Engineer: The surface this antibody Fv covers is mostly loops, with a few strand and helix residues, on a Streptomyces Ada DNA repair metal-binding domain-containing protein.

The target is: MEDHLSRLDALRFARRVFADHTARQLATIDQWIADEERRETERRQGDLTRPPAPDWLLEVGLNRDHAVYVHRGDCWNAGKRSRGVDEAGARQALADGVVACPHCRPDMV

The starting design is: VH: QVQLVQSGAEVKKPGSSVKVSCKASGYNLRDLHISWVRQAPGQGLEYLGYIGFWRLYSNYNDKFKGRVTITADKSTSTAYMELSSLRSEDTAVYYCARFFSREKPHEPAVWGQGTMVTVSS VL: DVVMTQSPLSLPVTLGQPASISCRSSQSLLDSDGDTLLYWFQQRPGQSPRRLIYKASNRDSGVPDRFSGSGSGTDFTLKISRVEAEDVGVYYCMQTLHFPSTFGQGTKLEIK

Backbone model:
Amino acid sequence: MEDHLSRLDALRFARRVFADHTARQLATIDQWIADEERRETERRQGDLTRPPAPDWLLEVGLNRDHAVYVHRGDCWNAGKRSRGVDEAGARQALADGVVACPHCRPDMV
Amino acid sequence: QVQLVQSGAEVKKPGSSVKVSCKASGYNLRDLHISWVRQAPGQGLEYLGYIGFWRLYSNYNDKFKGRVTITADKSTSTAYMELSSLRSEDTAVYYCARFFSREKPHEPAVWGQGTMVTVSS
Amino acid sequence: DVVMTQSPLSLPVTLGQPASISCRSSQSLLDSDGDTLLYWFQQRPGQSPRRLIYKASNRDSGVPDRFSGSGSGTDFTLKISRVEAEDVGVYYCMQTLHFPSTFGQGTKLEIK
């Protein structure tokens, strides 16, 4: 009786073992996908709810003793020593002779 | 990872306009700038201009004397380049590209697959 | 506009030998942070360009270490220490400090 059932039962058992193992692996991958989808969603939501970046940037030189450039607020070339200013501040800086950034060209509004 | 997918090839008559689209995915809106570059057959690369998605600021190469317009739609994450008053010398492959990330400057540049625009009578 | 001048424009190289491409800008590419806004691109036949080097000397992720960039101010060099068959294509330098961004004429690298 046991010998008569062993081959078919062994094949059914092997199939179940593969199915269980595969299911655990897929669940792990599904969790990694869900984690990445969540991270992407949180990133997008944070961007939508953050206060707007300033419209203008004033960059100071390495000595920090005077302004070097006026930039548009999203300028990709703005230096690390840039701070946000309002439109009146940007216009005043340009009138005072601060150089308009040659890439974003804030003086050509 | 950022991906840029462009609209399909176009055949246009002289004097008409073309509008090429560039859909971006895998990005942060505050850090997304799309540039447009073209390449005539057998020629080098020529810069047309760019747009930033967050503020919708754009700059155009003066060589095109007001013939180029670059726009973007935040809701569909799509940039557009429109070139008007087409001439045969405007025949080229038009690329959109994201050259840099201000937040992640080490990220590789990404180019769209290119859109062939042929201007022929 | 800033003029970018590449040399040579045609570069036949024997497999396994070094290659060197020069790029000169008509203006300094040094920004206020001390970064040099000079980039190198490779365009293989029939493909979109691919960036190799950013800010004069930094290799992009996935670019083989046989590629290196150097230079400052107005004179820049792209070197390939040992040319391989997949290196065939056109190489462009580009500046992004001064709008509009401008490219060199391109250097066509071929295996002889």

Analyst: All structures and outcomes here are computed, with no experiment behind them. Numbering is sequential along each chain. Binder residues are marked VH or VL, and unmarked ones are the target's. Each step is compared with the reference, the best design so far.

Engineer: What about VH Gly52→Ser and VH Arg55→Ser? The glycine grazes Asp74. The arginine rests on Asp74, salt-bridges Asp55 and hydrogen-bonds to the Ala53 backbone.

Analyst: Computed binding holds level, so the reference stays. Both serines hydrogen-bond to Asp74, which may offset the lost salt bridge.

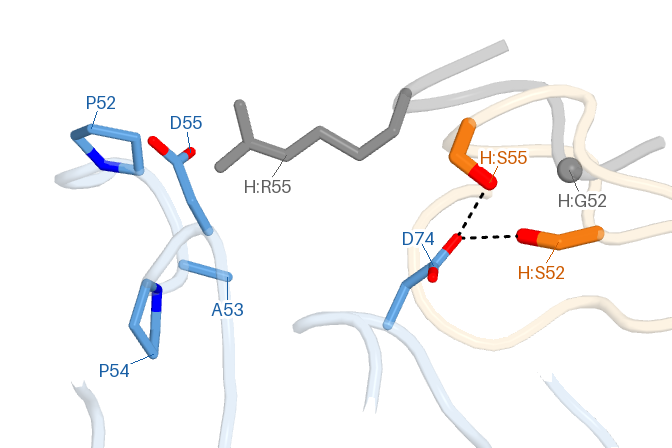
VH Gly52→Ser and VH Arg55→Ser near Asp55 and Asp74, with old side chains gray, new ones orange and target residues blue. Only one of the repeated predictions is pictured each time, with dashes for its possible hydrogen bonds; the description keeps to bonds found in a majority of the models.

Engineer: And VH Arg55→Lys with VL Asp33→Tyr? That aspartate lies near Glu59, touches Gly79, bonds to the Lys80 backbone and pairs with Arg81.

Analyst: The calculation disfavors it. No reliable pose emerges, so contacts cannot explain the drop.

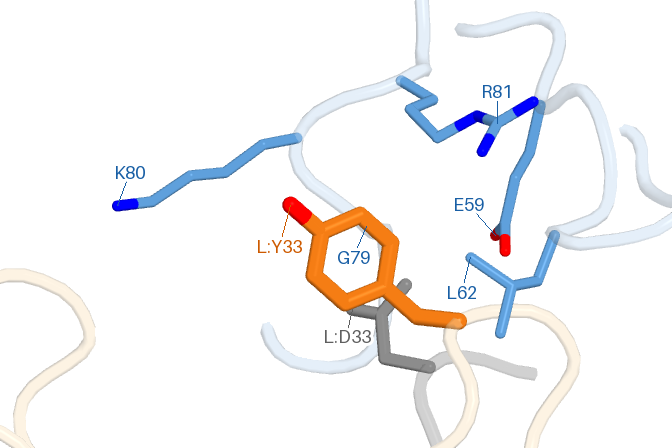
VL Asp33→Tyr with Glu59, Lys80 and Arg81.

Engineer: Next come VH Trp54→Tyr and VL Ser101→Ala. The tryptophan brushes Asp47, Pro52 and Ala53, and the serine brushes His103.

Analyst: The modelled interaction is about unchanged. Tyrosine hydrogen-bonds to the Ala53 backbone and alanine makes no lasting contact, apparently an even trade. Neither is kept.

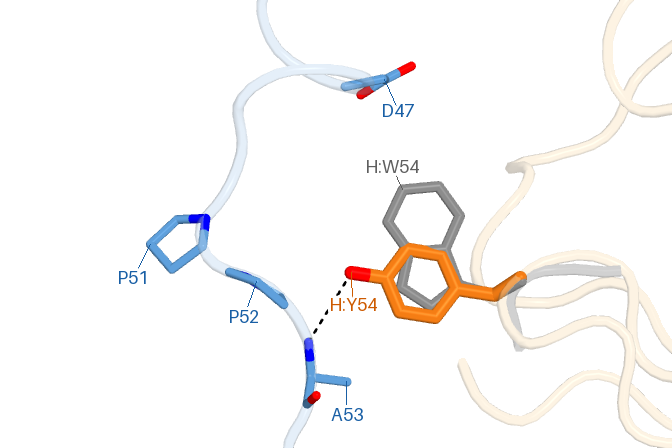
VH Trp54→Tyr with Asp47, Pro52 and Ala53.

Engineer: How do VH Phe100→Val and VH Arg102→Ser fare? The phenylalanine lies against Trp76, and the arginine bonds to the Cys75 backbone.

Analyst: They roughly tie with the reference by the score. Valine hardly reaches Trp76, but serine now meets that ring, perhaps compensating.

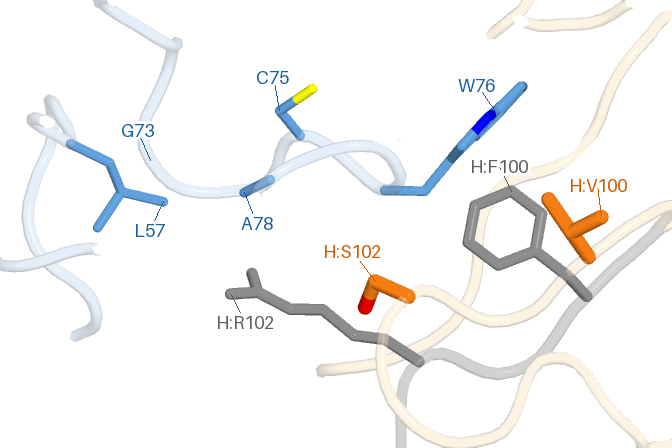
VH Phe100→Val and VH Arg102→Ser with Cys75 and Trp76.

Engineer: What about VH Phe100→Trp alone, enlarging that neighbor of Trp76?

Analyst: Computed binding stays about the same, and the start remains the reference. The pose is too uncertain to interpret.

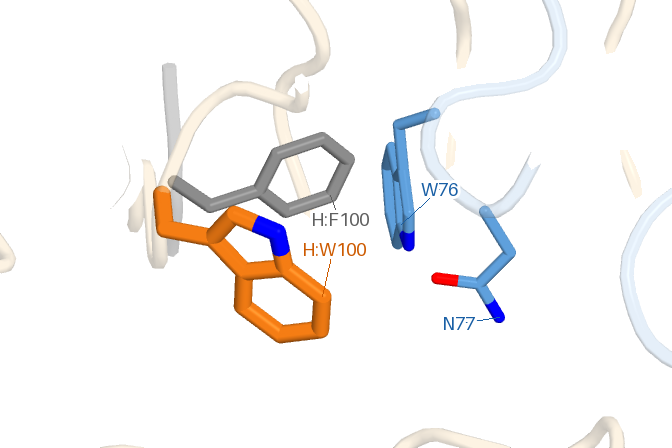
VH Phe100→Trp with Trp76 and Asn77.

Engineer: The next step is VH Ser101→Lys with VH Glu103→Gln. Neither old residue touches the target consistently.

Analyst: This is expected to be a far stronger binder and becomes the reference. Lysine lies against Trp76, while glutamine hydrogen-bonds to the Ala78 and Gly79 backbone and rests on Gly79 and Lys80. Lysine's long hydrocarbon stretch plausibly suits the ring, and an amide can donate hydrogen bonds where glutamate cannot. Their separate contributions are unknown.

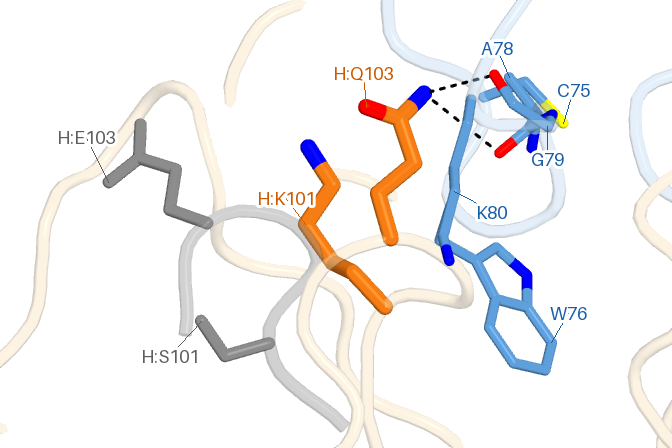
VH Ser101→Lys and VH Glu103→Gln with Trp76, Ala78 and Gly79, the old binder laid onto the new pose.

Engineer: And VH Tyr50→Leu with VL Phe99→Leu? The tyrosine contacts Trp76 and His103, bonding to the latter's backbone. The phenylalanine covers Pro102 and His103.

Analyst: Computed binding goes down. VH Leu50 keeps only Trp76, and VL Leu99 only His103. Leucines probably lack the reach of the rings, and cannot replace tyrosine's hydroxyl.

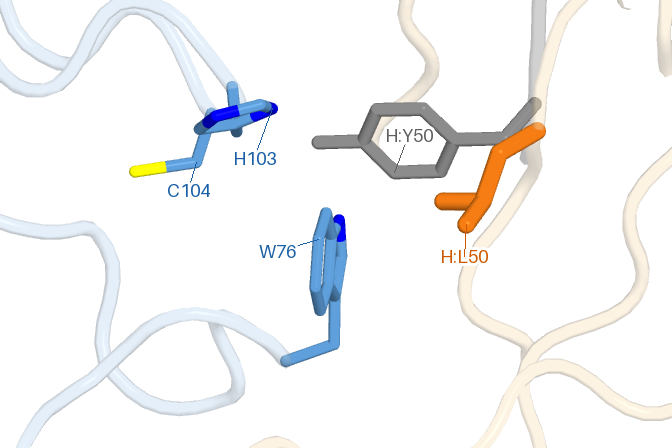
VH Tyr50→Leu with Trp76 and His103.

Engineer: What about VL Phe99→Trp, at that Pro102 and His103 contact, with VL Ser101→Ile? The serine only skims Trp76 and His103.

Analyst: The calculation favors this pair, and both carry forward. Tryptophan keeps the same partners, while isoleucine settles against Trp76. More nonpolar contact is a likely reason, though neither mutation is isolated.

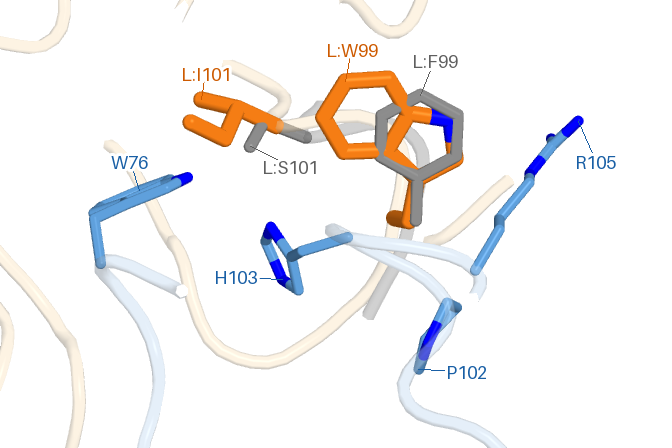
VL Phe99→Trp and VL Ser101→Ile with Trp76, Pro102 and His103.

Engineer: Then VH Arg30→Asp and VH Lys101→His? The arginine bonds to the backbone of Asp47, Arg50 and Pro51, but sits against Arg50's like charge. The lysine touches Trp76.

Analyst: The modelled interaction barely moves, so the reference stands. Histidine keeps the Trp76 contact, and aspartate has no stable partner. Relief from repulsion may balance the lost bonds.

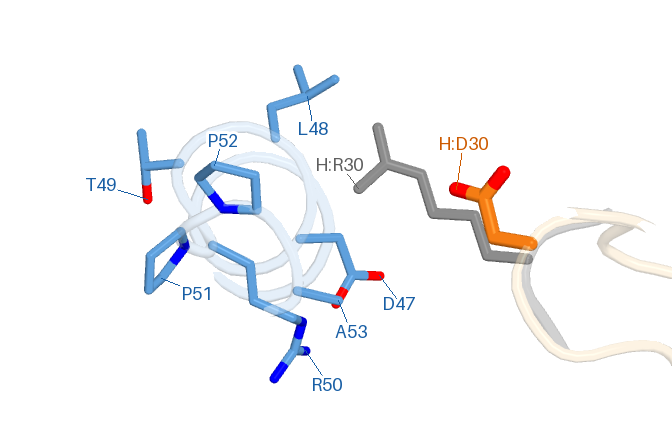
VH Arg30→Asp with Asp47, Arg50 and Pro51.

Engineer: How about VH Arg55→Gly and VH Gln103→Leu? The arginine holds Ala53, Asp55 and Asp74, and the glutamine holds Ala78 through Lys80.

Analyst: The variant is far inferior by the score and has no dependable pose. Losing polar side chains in both places may matter, but that is conjecture.

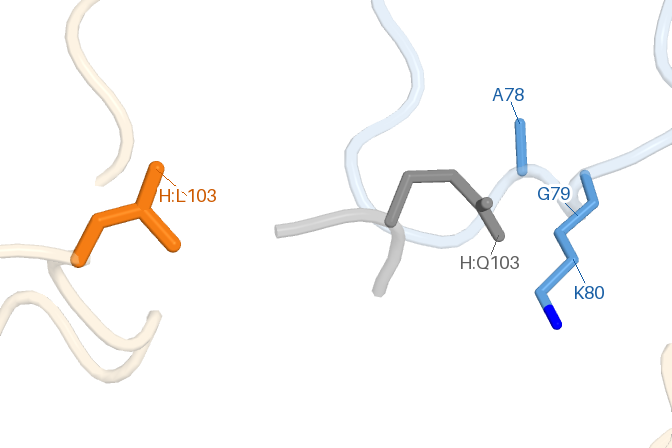
VH Gln103→Leu with Ala78, Gly79 and Lys80, the variant laid onto the earlier design's pose.

Engineer: And VH Arg55→Val with VH Arg102→His? The former has those same partners. The latter now salt-bridges Glu59, bonds to the Trp76 and Asn77 backbone, and lies along Asn77 through Gly79.

Analyst: Computed binding falls sharply, again without a trustworthy pose. Both arginines pair with acidic residues, which the replacements probably cannot do as well.

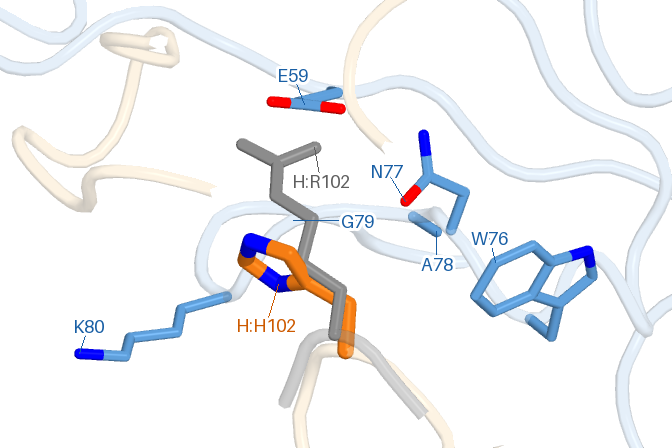
VH Arg102→His with Glu59, Trp76 and Asn77.

Engineer: What if VH Arg102→Leu accompanies VH Tyr57→Ile? The tyrosine touches Arg72 and Cys104 and bonds to the Cys104 backbone.

Analyst: The modelled interaction gets much weaker. Isoleucine retains only Arg72. Leucine keeps the backbone bond to Trp76 and touches Asn77, but loses Glu59, Ala78 and Gly79. Nonpolar contact seems a poor substitute for the missing polar bonds.

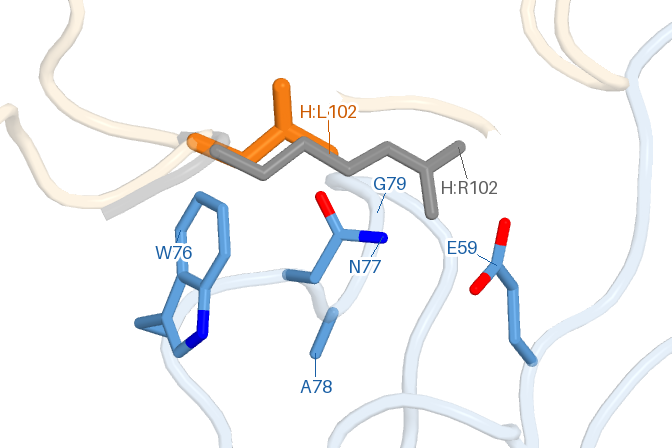
VH Arg102→Leu with Glu59, Trp76 and Asn77.

Engineer: And VH Arg102→Pro with VL Thr96→Ile? The threonine touches Trp76, and its backbone bonds to His103.

Analyst: This is strongly disfavored by the calculation. Isoleucine preserves those contacts and adds a backbone bond to Asn77. Proline touches Trp76 and Asn77 but has neither a charge nor a backbone NH, making it the likelier cause.

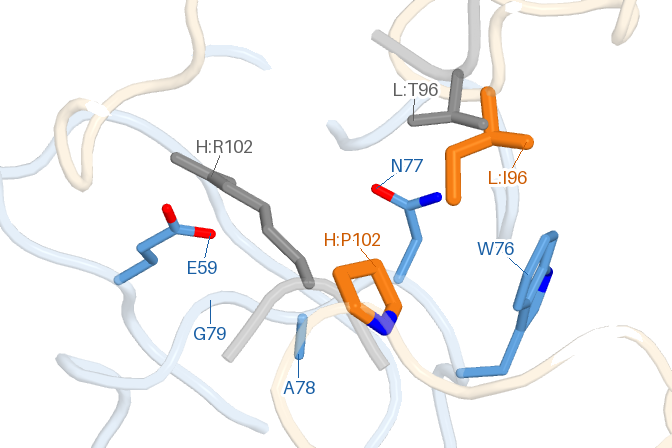
VH Arg102→Pro and VL Thr96→Ile with Glu59, Trp76 and Asn77.

Engineer: What about VH Phe100→Pro alone? By now that phenylalanine only grazes Trp76.

Analyst: Computed binding goes up, giving a new reference. Proline also just grazes Trp76, so its own contacts do not explain the gain. It may stiffen the loop in a useful shape, and the VL Thr96 backbone gains a bond to Asn77.

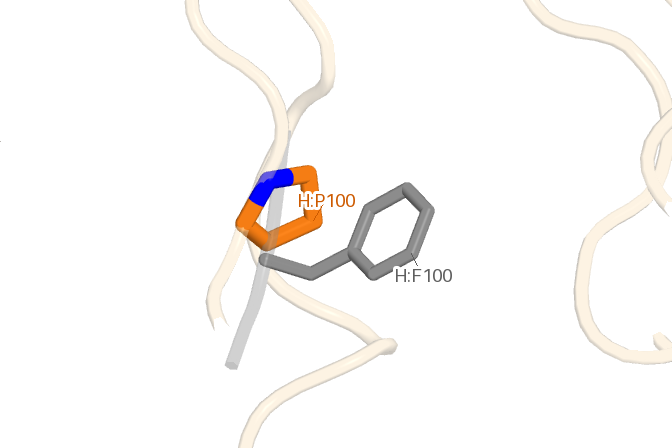
VH Phe100→Pro, with no target residue close enough to draw.

Engineer: And VH Lys101→Leu with VH Gln103→Tyr? The lysine meets Trp76, and the glutamine engages Ala78 through Lys80.

Analyst: The calculation has no clear preference, so neither is kept. Leucine still meets Trp76, while tyrosine touches only Lys80. Apparently neither lysine's charge nor glutamine's hydrogen bonds are essential.

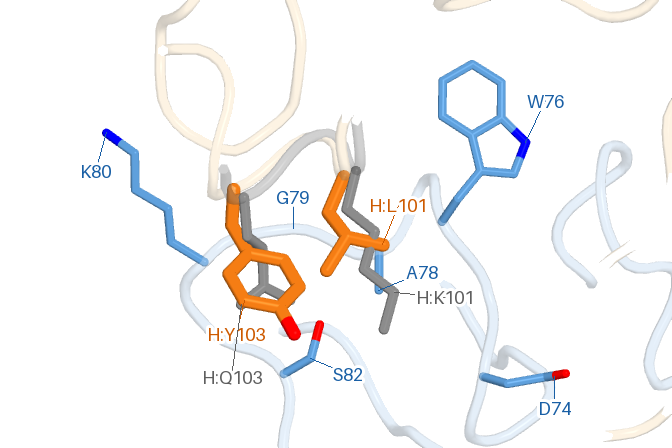
VH Lys101→Leu and VH Gln103→Tyr with Trp76 and Lys80.

Engineer: Which design is best overall?

Analyst: The one carrying VH Phe100→Pro, VH Ser101→Lys, VH Glu103→Gln, VL Phe99→Trp and VL Ser101→Ile. It is expected to bind far more strongly than the start, with moderate confidence in its predicted interface.

Its sequence is: VH: QVQLVQSGAEVKKPGSSVKVSCKASGYNLRDLHISWVRQAPGQGLEYLGYIGFWRLYSNYNDKFKGRVTITADKSTSTAYMELSSLRSEDTAVYYCARFPKRQKPHEPAVWGQGTMVTVSS VL: DVVMTQSPLSLPVTLGQPASISCRSSQSLLDSDGDTLLYWFQQRPGQSPRRLIYKASNRDSGVPDRFSGSGSGTDFTLKISRVEAEDVGVYYCMQTLHWPITFGQGTKLEIK

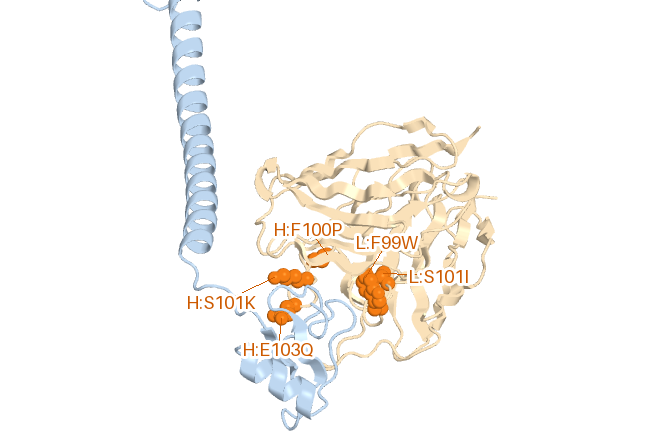
The final complex, with the target pale blue, the binder pale orange and side chains that differ from the start as orange spheres.

Engineer: What does this target want from a binder?

Analyst: The predictions favor surrounding Trp76 and His103 with substantial side chains: aromatics at VH 50 and VL 99, isoleucine at VL 101, and lysine, histidine or leucine at VH 101. They also favor proline at VH 100, and neutral glutamine or tyrosine at VH 103 beside Lys80.

Around that core, they favor VH Arg102 facing Glu59, VH Arg55 facing Asp55, VH Tyr57 reaching Cys104 and VL Asp33 facing Arg81. Serine is tolerated at VH 55 or VH 102 in paired mutations of the starting design, where VH Arg102 has no salt bridge yet.

Most of this evidence comes from pairs, so individual blame is uncertain. Still, the predictions argue against shrinking the aromatics around His103, against glycine or valine at VH 55, and against histidine, leucine or proline at VH 102.